The target was a CdiI immunity protein domain-containing protein from Arthrobacter, possibly a single domain of it: MQFETAYTAMTTSFLTLREVHLHYLNSGGSFDELEVDAYLHGLAPLPREERNCLAQALNELLDDLLAAGLPACAARATYSGSFPADGDQGVGRVDATVAGGTVLG

The starting binder was a nanobody, numbered sequentially along its chain: QVQLVESGGGLVQAGGSLRLSCAASGSSGRILFMGWYRQAPGKQRDFLAVIDEDGSTSYADSVKGRFTISRDNAKNTAYLQMNSLKVEDTAVYYCAAVSDYNPGPPYWGQGTQVTVSS

The two are predicted to dock like this:
């Protein structure tokens, strides 16, 4: 699930929800901290564009950590569907994912 | 370890109201947010509403205006006021919570049945 890769990236890299949400907002995100937090726990859906914005914000924070020589998650937050970006972002796309589905276990 | 117990489910006529409660116990930390979900037979679990420590809320479009989530932090209890109930609201209703002590997977309740009759 897309939310699981984002959650793993955040927690394994010791990023706080506050830091992630702030960068997500600065990157054009529009949902508040509660909504993002619930999404990351698999408890609430986000629109595809917002899920991809959050994934991009997380991956940028991972890059910042690595550039600073700090521990960061080896795996990236993943994207769903087509994610429009510069020409250097077109690879590694994932197919459409179900947002806000059932969370068990 | 957080344990969640839902109550307030039952049989109600269409157009009626019910109030569900979810009491959280056994917490070693603060409950950061609580949410309500439902699952009808043969369907996936649907998000309904979520509330944080400060009382900020978010709702699924399907229930906005009919359902209201609220929270009593002193009792670690969340409530779901369900008004204008429809037969389509028939489902098992679940509570979930996230605490700051264990930031892993959310805690889930056992569920309470709500049946809306025409």
């Amino acid at each position: 699930m897309q939310f699981e890769t984002a959650y793993t990236a955040m927690t394994t890299s010791f990023l706080t929800l506050r830091e992630v949400h702030l960068h997500y907002l600065n990157s054009g995100g529009s949902f508040d901290e509660l909504e993002v937090d619930a999404y990351l726990h698999g408890l609430a859906p986000l629109p595809r564009e917002e899920r991809n914005c959050l994934a991009q914000a997380l991956n940028e924070l991972l890059d910042d950590l690595l550039a600073a020589g700090l521990p960061a998650c080896a795996a990236r937050a993943t994207y769903s569907g087509s994610f429009p970006a510069d020409g250097d972002q077109g690879v590694g796309r994932v197919d459409a994912t179900v947002a806000g589905g059932t969370v068990l276990g | 370890q957080v344990q969640l117990v839902e109550s307030g489910g039952g049989l109600v006529q269409a157009g009626g109201s019910l109030r569900l409660s979810c009491a959280a116990s056994g917490s070693s930390g603060r409950i950061l947010f609580m949410g309500w979900y439902r699952q009808a037979p043969g369907k996936q679990r649907d998000f309904l509403a979520v509330i944080d420590e400060d009382g900020s809320t978010s709702y699924a479009d399907s229930v906005k205006g009919r359902f209201t989530i609220s929270r009593d932090n002193a009792k670690n209890t969340a409530y779901l006021q369900m008004n204008s109930l429809k037969v389509e609201d028939t489902a098992v209703y679940y509570c979930a919570a996230v605490s700051d002590y264990n930031p892993g997977p959310p805690y889930w309740g056992q569920g309470t049945q709500v049946t809306v009759s025409s």

All structures and binding effects described here were predicted by computation, and none was measured in an experiment.

The first design made two mutations in the binder's CDR3, V98L and G104L. V98 had packed against the target's H41, while G104 had only grazed the target's Y7. It scored level with the starting binder, which remained the best design so far. L98 reached the target's L43 as well as H41, and the new leucine at 104 lay against Y7 and H41. However, the pose shifted, and the binder's F33, V50 and W108 lost touch with H41, L34 and L43, respectively. The larger side chains seem to have traded old packing for new.

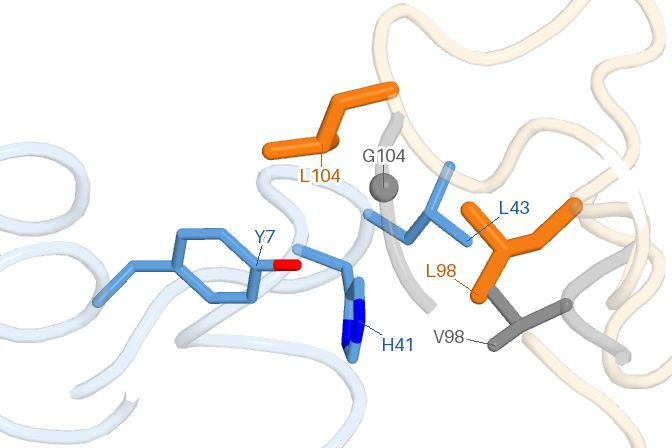
V98L and G104L near the target's Y7, H41 and L43, with old side chains in gray, new ones in orange and target residues in blue. The close-ups each come from a single predicted structure, whose polar contacts are dashed; the description keeps to bonds found in a majority of the models.

The next design combined V50L and T57R in CDR2. V50 had rested on L34 and A38 of a target helix, and T57 had brushed L34. The modelled interface deteriorated sharply, and no reliable pose emerged. A longer leucine may not have fitted the space that valine filled against the helix, although the bulky, charged arginine could also have contributed.

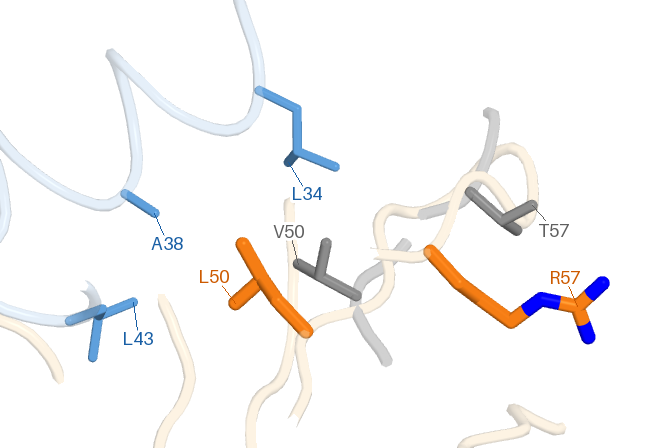
V50L and T57R, shown with the target's L34, A38 and L43.

I51R and T57N changed two CDR2 residues that had made only glancing contact with the target's L34. This design scored below the starting binder, and its placement on the target was uncertain. So little contact was at stake that the interface offers no clear explanation. Residue 51 usually points into the nanobody's own core, where an arginine would be hard to accommodate.

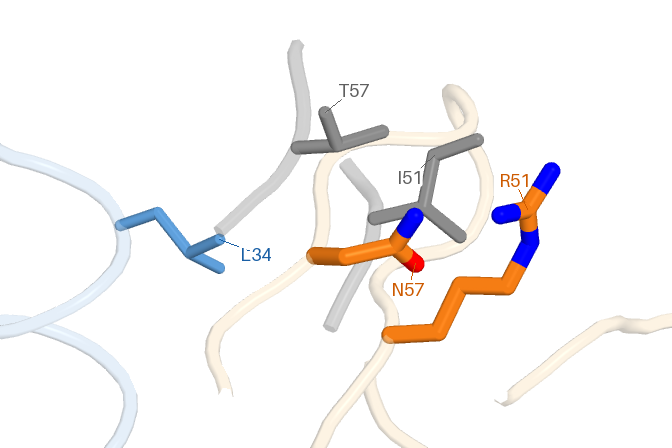
T57N and I51R beside L34 of the target.

F33L in CDR1 was then paired with S58A in CDR2. F33 had spread across the target's L34, D37, A38, H41 and L43, and S58 had packed against the target's E35 and formed a hydrogen bond to it. The modelled interface improved, and this became the best design so far. L33 kept D37, A38 and L43, while A58 stayed against E35 without the hydrogen bond. The binder's W108 also left L43. The gain therefore did not come from more extensive contact. Leucine may have fitted this patch more comfortably than a rigid aromatic ring, but the two mutations cannot be credited separately.

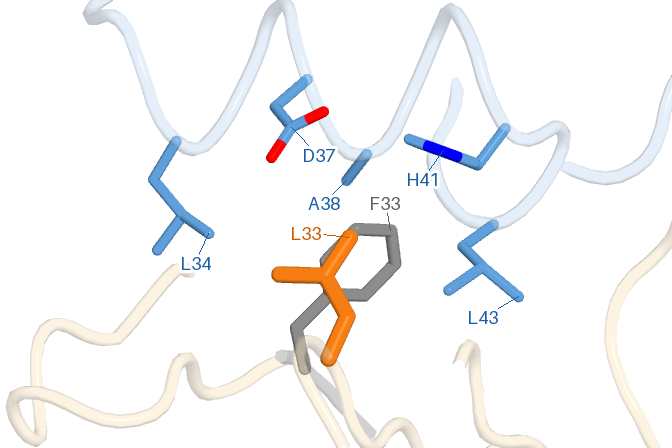
F33L among the target's L34, D37, A38, H41 and L43.

On that new background came L33D and the CDR3 mutation A96P. L33 had been seated on the target's D37, A38 and L43, and A96 had scarcely reached L43. The design scored far below the best design so far and could not be placed with confidence. Aspartate would bring a negative charge onto largely nonpolar surface, next to the acidic D37. Proline might also have distorted the strand leading into CDR3.

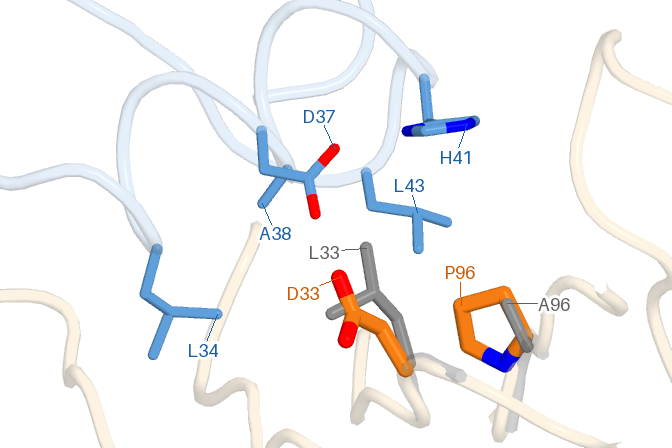
L33D and A96P, with the variant laid onto the earlier design's pose and the target's L34, D37, A38, H41 and L43 drawn.

Another design carried V50S and S56I, both in CDR2. V50 had covered the target's L34 and A38, whereas S56 had only skimmed L34. A large deterioration of the modelled interface followed, leaving no dependable pose. Serine would offer a small polar group where valine had supplied hydrophobic packing. Together with the V50L design, this suggested that position 50 was sensitive to both size and polarity, though neither mutation was tested alone.

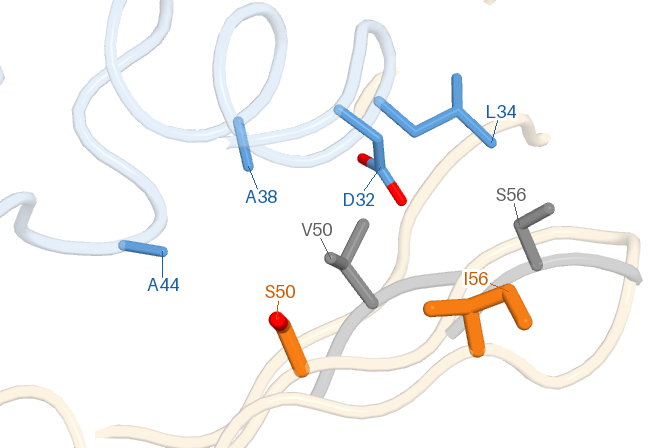
V50S and S56I, with D32, L34, A38 and A44 of the target.

L33D was next combined with S56M, replacing the leucine that lay on the target's D37, A38 and L43 and the serine at the edge of L34. The pair scored far below the best design so far, without a trustworthy pose. Since a similar result had now occurred without proline at 96, the aspartate became the likelier cause.

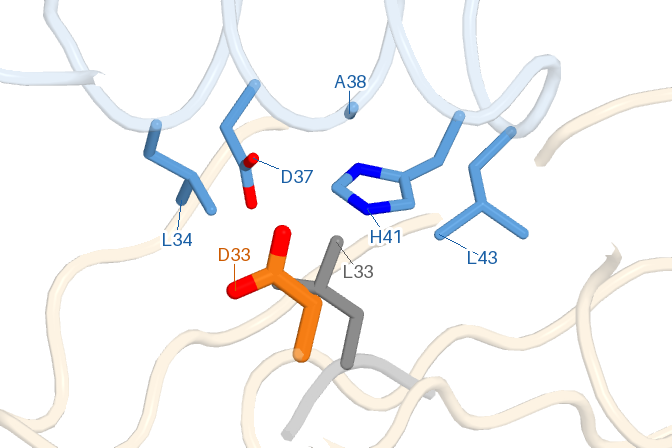
L33D in relation to the target's L34, D37, A38, H41 and L43.

A further design joined L33D to D52E in CDR2. L33 had contacted the target's D37, A38 and L43, and D52 had leaned on its L34. Again the modelled interface deteriorated severely, and the binder's position was unresolved. The same outcome with three different partner mutations pointed to a mismatch between aspartate at 33 and this surface. It revealed little about lengthening the acidic side chain at 52.

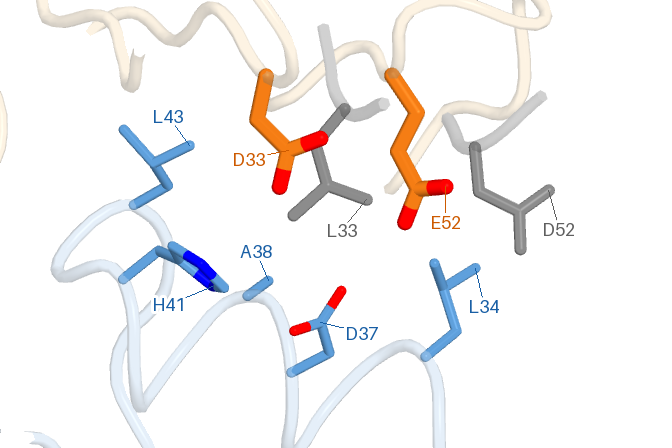
L33D and D52E, shown against target residues L34, D37, A38, H41 and L43.

L33V was tried with P106T in CDR3. Both original residues had packed on the target's L43, with L33 also touching D37 and A38. This design scored well below the best design so far, a large drop, and yielded no convincing pose. Valine is hydrophobic but shorter than leucine, and threonine lacks the ring that restrains proline's backbone. The pair may thus have loosened the packing around L43 from two sides.

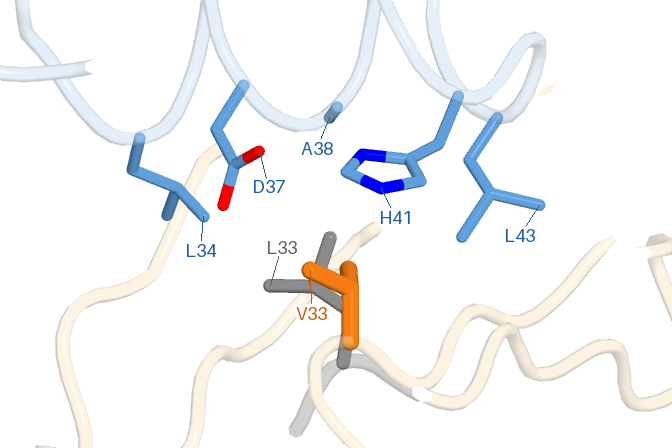
L33V with the target's L34, D37, A38, H41 and L43.

The following design introduced L33R and S56G, at the positions that had met the target's D37, A38 and L43 and lightly touched its L34, respectively. The modelled interface deteriorated greatly, and no pose was predicted with confidence. Arginine might in principle have paired with D37, but its long, charged side chain was probably a poor substitute for leucine over A38 and L43. Glycine could also have made CDR2 more flexible.

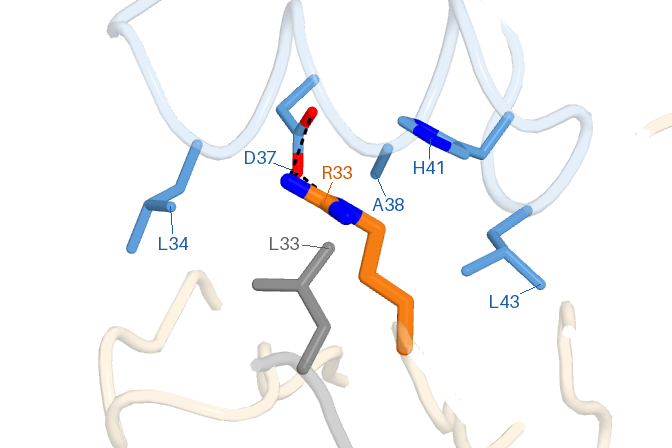
L33R beside the target's L34, D37, A38, H41 and L43.

L33K was accompanied by A58T. L33 had sat against the target's D37, A38 and L43, and A58 against its E35. The result scored far below the best design so far, again with an uncertain placement. Designs with either sign of charge at 33 had now fared badly, suggesting that nonpolar packing mattered more there than pairing with D37. The effect of threonine at 58 could not be separated out.

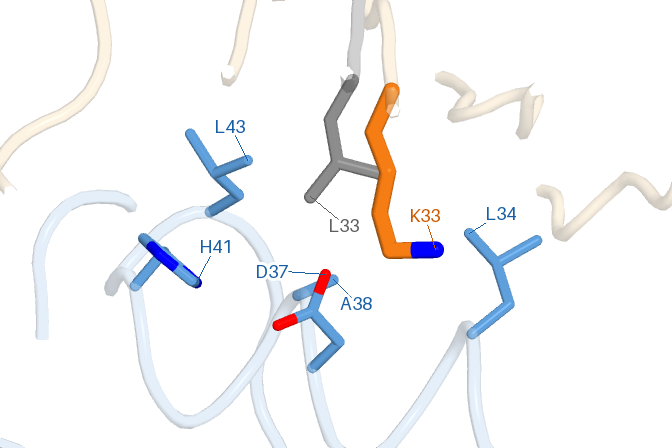
L33K and the surrounding target residues L34, D37, A38, H41 and L43.

The next mutations were S28G in CDR1 and T57S in CDR2. S28 had made no consistent contact with the target, and T57 had been just within reach of its L34. The design scored above the best design so far and replaced it, so both mutations were carried forward. G28 still had no steady contact, and S57 still only grazed L34. The pose shifted, and a hydrogen bond from the backbone of the binder's P103 to the target's Y7 disappeared. These contacts do not explain the gain, which may have arisen indirectly from the shape of the loops.

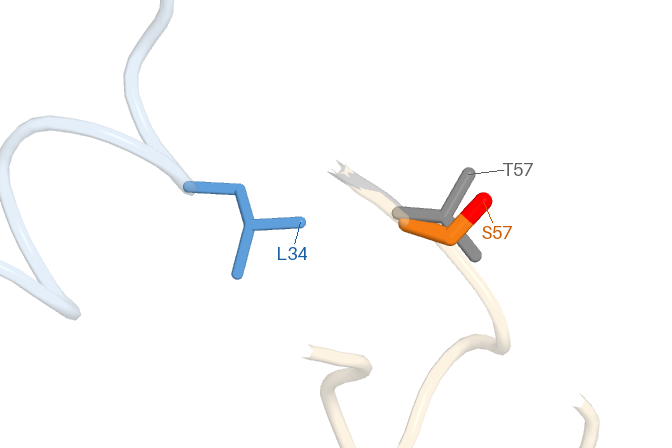
T57S near the target's L34, with the old binder laid onto the new pose.

A58S was then made together with G104E in CDR3. A58 had packed on the target's E35, and G104 by this stage had no lasting contact with the target. The modelled interface improved, making this the best design so far. In a shifted pose, S58 regained the hydrogen bond to E35 while keeping its packing. E104 lay against the target's Y7, although this brought its negative charge close to the target's E4. The hydrogen bond, the added packing or both may have outweighed that repulsion.

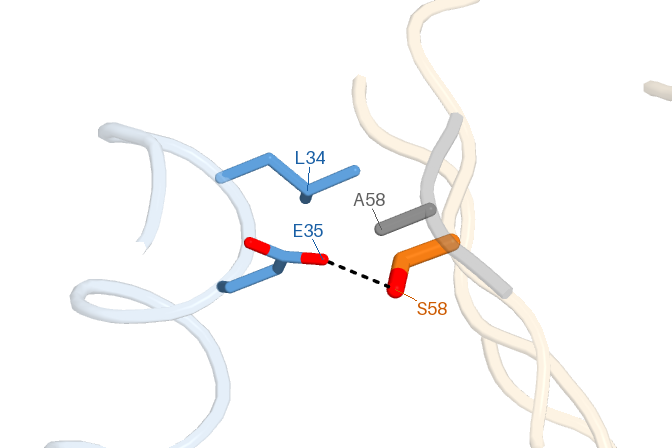
A58S with the target's L34 and E35.

With those mutations retained, L33F and S58A were introduced. L33 now touched the target's H41 as well as D37, A38 and L43, and S58 held the hydrogen bond to E35. The design scored far below the best design so far. F33 added contact with L34, but the pose moved and the binder's V50 lost that same residue. A58 touched E35 without bonding to it. Because S58A had earlier been part of an improvement, a poorer fit of phenylalanine was a plausible cause, perhaps compounded by the missing hydrogen bond.

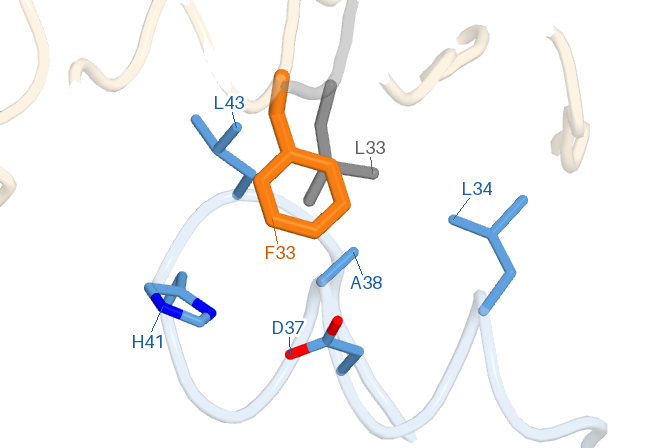
L33F amid L34, D37, A38, H41 and L43 of the target.

Another design paired S58N with V98A. S58 had been hydrogen-bonded to the target's E35, and V98 had packed on its H41 and L43. The modelled interface deteriorated by a wide margin. N58 still touched E35 but formed no hydrogen bond, and A98 still met H41 and L43 with a smaller side chain. The pose shifted, and the binder's E104 was no longer near the target's E4. Any relief of that repulsion was apparently outweighed, possibly by the lost bond and thinner packing.

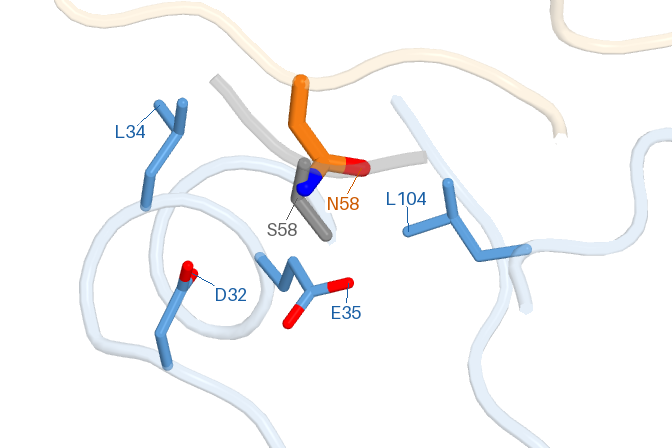
S58N, shown with the target's D32, L34, E35 and L104.

L33V was next combined with I51T. L33 had spanned the target's D37, A38, H41 and L43, while I51 had hardly touched L34. This design also scored far below the best design so far. V33 retained only L43, T51 remained marginal to L34, and the binder's E104 again lay away from the target's E4. Valine appeared too short to reach the helix, in keeping with the earlier L33V design, though a polar residue at 51 may also have unsettled the nanobody's core.

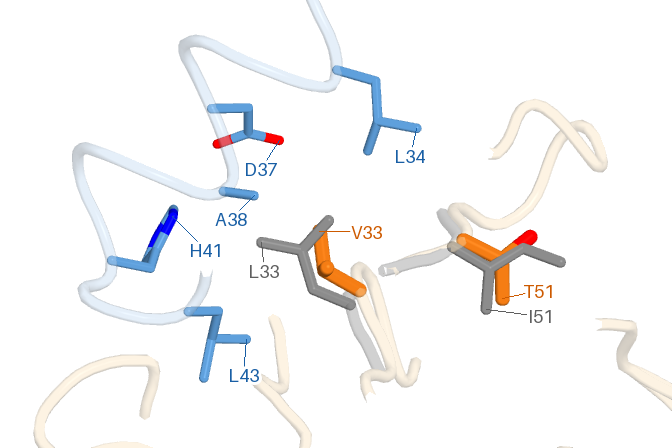
L33V and I51T, with target residues L34, D37, A38, H41 and L43.

D52N and S57T altered the part of CDR2 facing the target's L34, on which D52 had packed and which S57 had merely brushed. The modelled interface was essentially unchanged, and neither mutation was kept. Despite a shift in pose, N52 and T57 made the same contacts as their predecessors. The negative charge at 52 therefore seemed dispensable, as might be expected opposite a leucine.

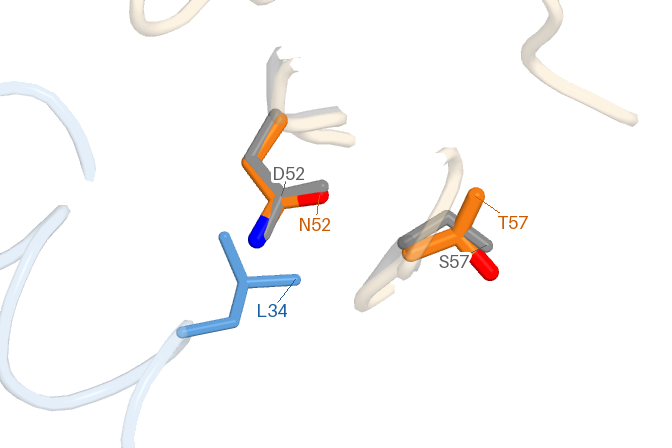
D52N and S57T next to the target's L34.

I51M and S57Y replaced two CDR2 residues on the fringe of the target's L34. The design scored about the same as the best design so far, which stayed in place. Both new side chains remained peripheral, while the binder's S56 gained packing on L34 and its V50 lost it. Methionine probably preserved the hydrophobic character of position 51, and position 57 seemed exposed enough to accept a large ring without benefiting from it.

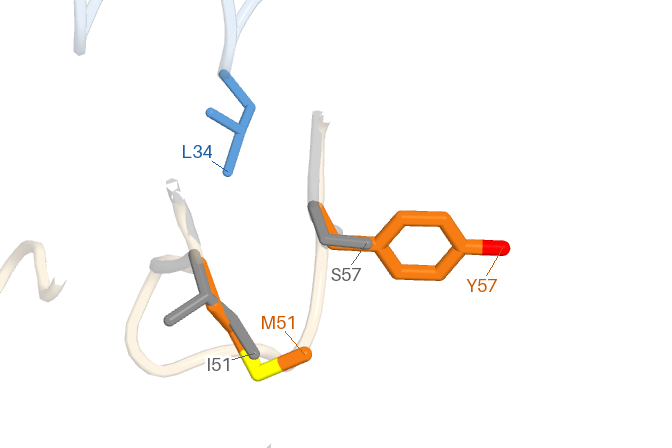
S57Y and I51M, drawn with the target's L34.

A96T and E104Y were made in CDR3. A96 had only just touched the target's L43, and E104 had packed on the target's Y7 with its charge close to E4. The modelled interface neither improved nor deteriorated appreciably, so these mutations were not adopted. T96 packed on L43, and Y104 lay against the target's F3 and E4, forming a hydrogen bond to E4. In the shifted pose, the binder's V50 also reached L43, while its P106 moved from L43 to the target's G42. Replacing a repulsion with a hydrogen bond looked favorable, but the loss of packing on Y7 and the other rearrangements may have offset it.

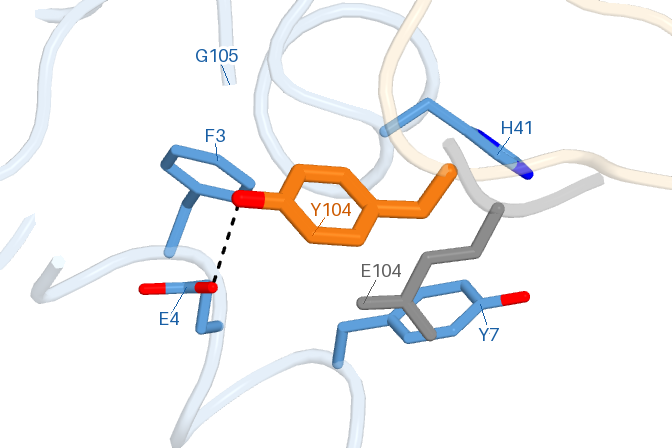
E104Y with the target's F3, E4, Y7, H41 and G105.

The best design overall was the one produced by A58S and G104E. It differed from the starting binder by S28G, F33L, T57S and G104E, scored far above it and had a confidently predicted interface.

Its sequence was: QVQLVESGGGLVQAGGSLRLSCAASGSGGRILLMGWYRQAPGKQRDFLAVIDEDGSSSYADSVKGRFTISRDNAKNTAYLQMNSLKVEDTAVYYCAAVSDYNPEPPYWGQGTQVTVSS

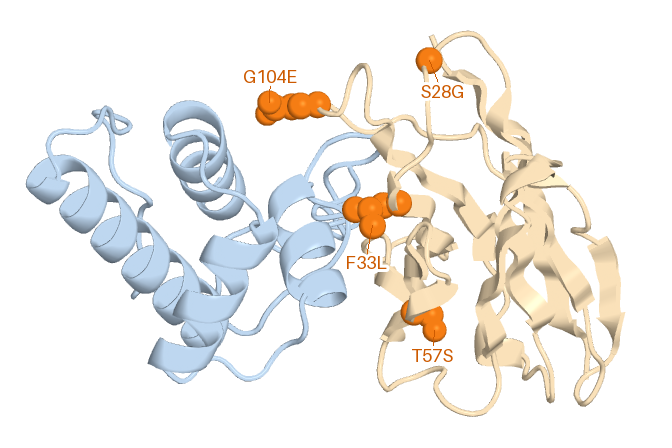
The whole final complex, with the target in pale blue, the binder in pale orange and side chains that differ from the start as orange spheres.

For this target, the predictions favored compact hydrophobic packing on the helix carrying L34, A38 and H41 and on the adjoining L43, with a hydrogen bond to E35 at the edge. In the binder, this meant leucine at 33, valine at 50 and 98, proline at 106 and serine at 58. The binder's framework completed the modelled interface: Y37 packed on L43 and hydrogen-bonded to its backbone, F47 covered A44 and P45, Q44 met D95, and R45 lay against the target's V94 and L104. There was more latitude at binder positions 52 (aspartate or asparagine), 57 (serine, threonine or tyrosine) and 104 (glutamate or tyrosine).

The predictions weighed most consistently against a charged residue at binder position 33, and also against the shorter valine or bulkier phenylalanine there. Designs with leucine or serine at 50, or with a polar or charged residue at 51, fared poorly too. Because every mutation was made with a partner, these preferences are inferences, but together they favored side chains matched in size and polarity to the target's surface over those that simply touched more of it.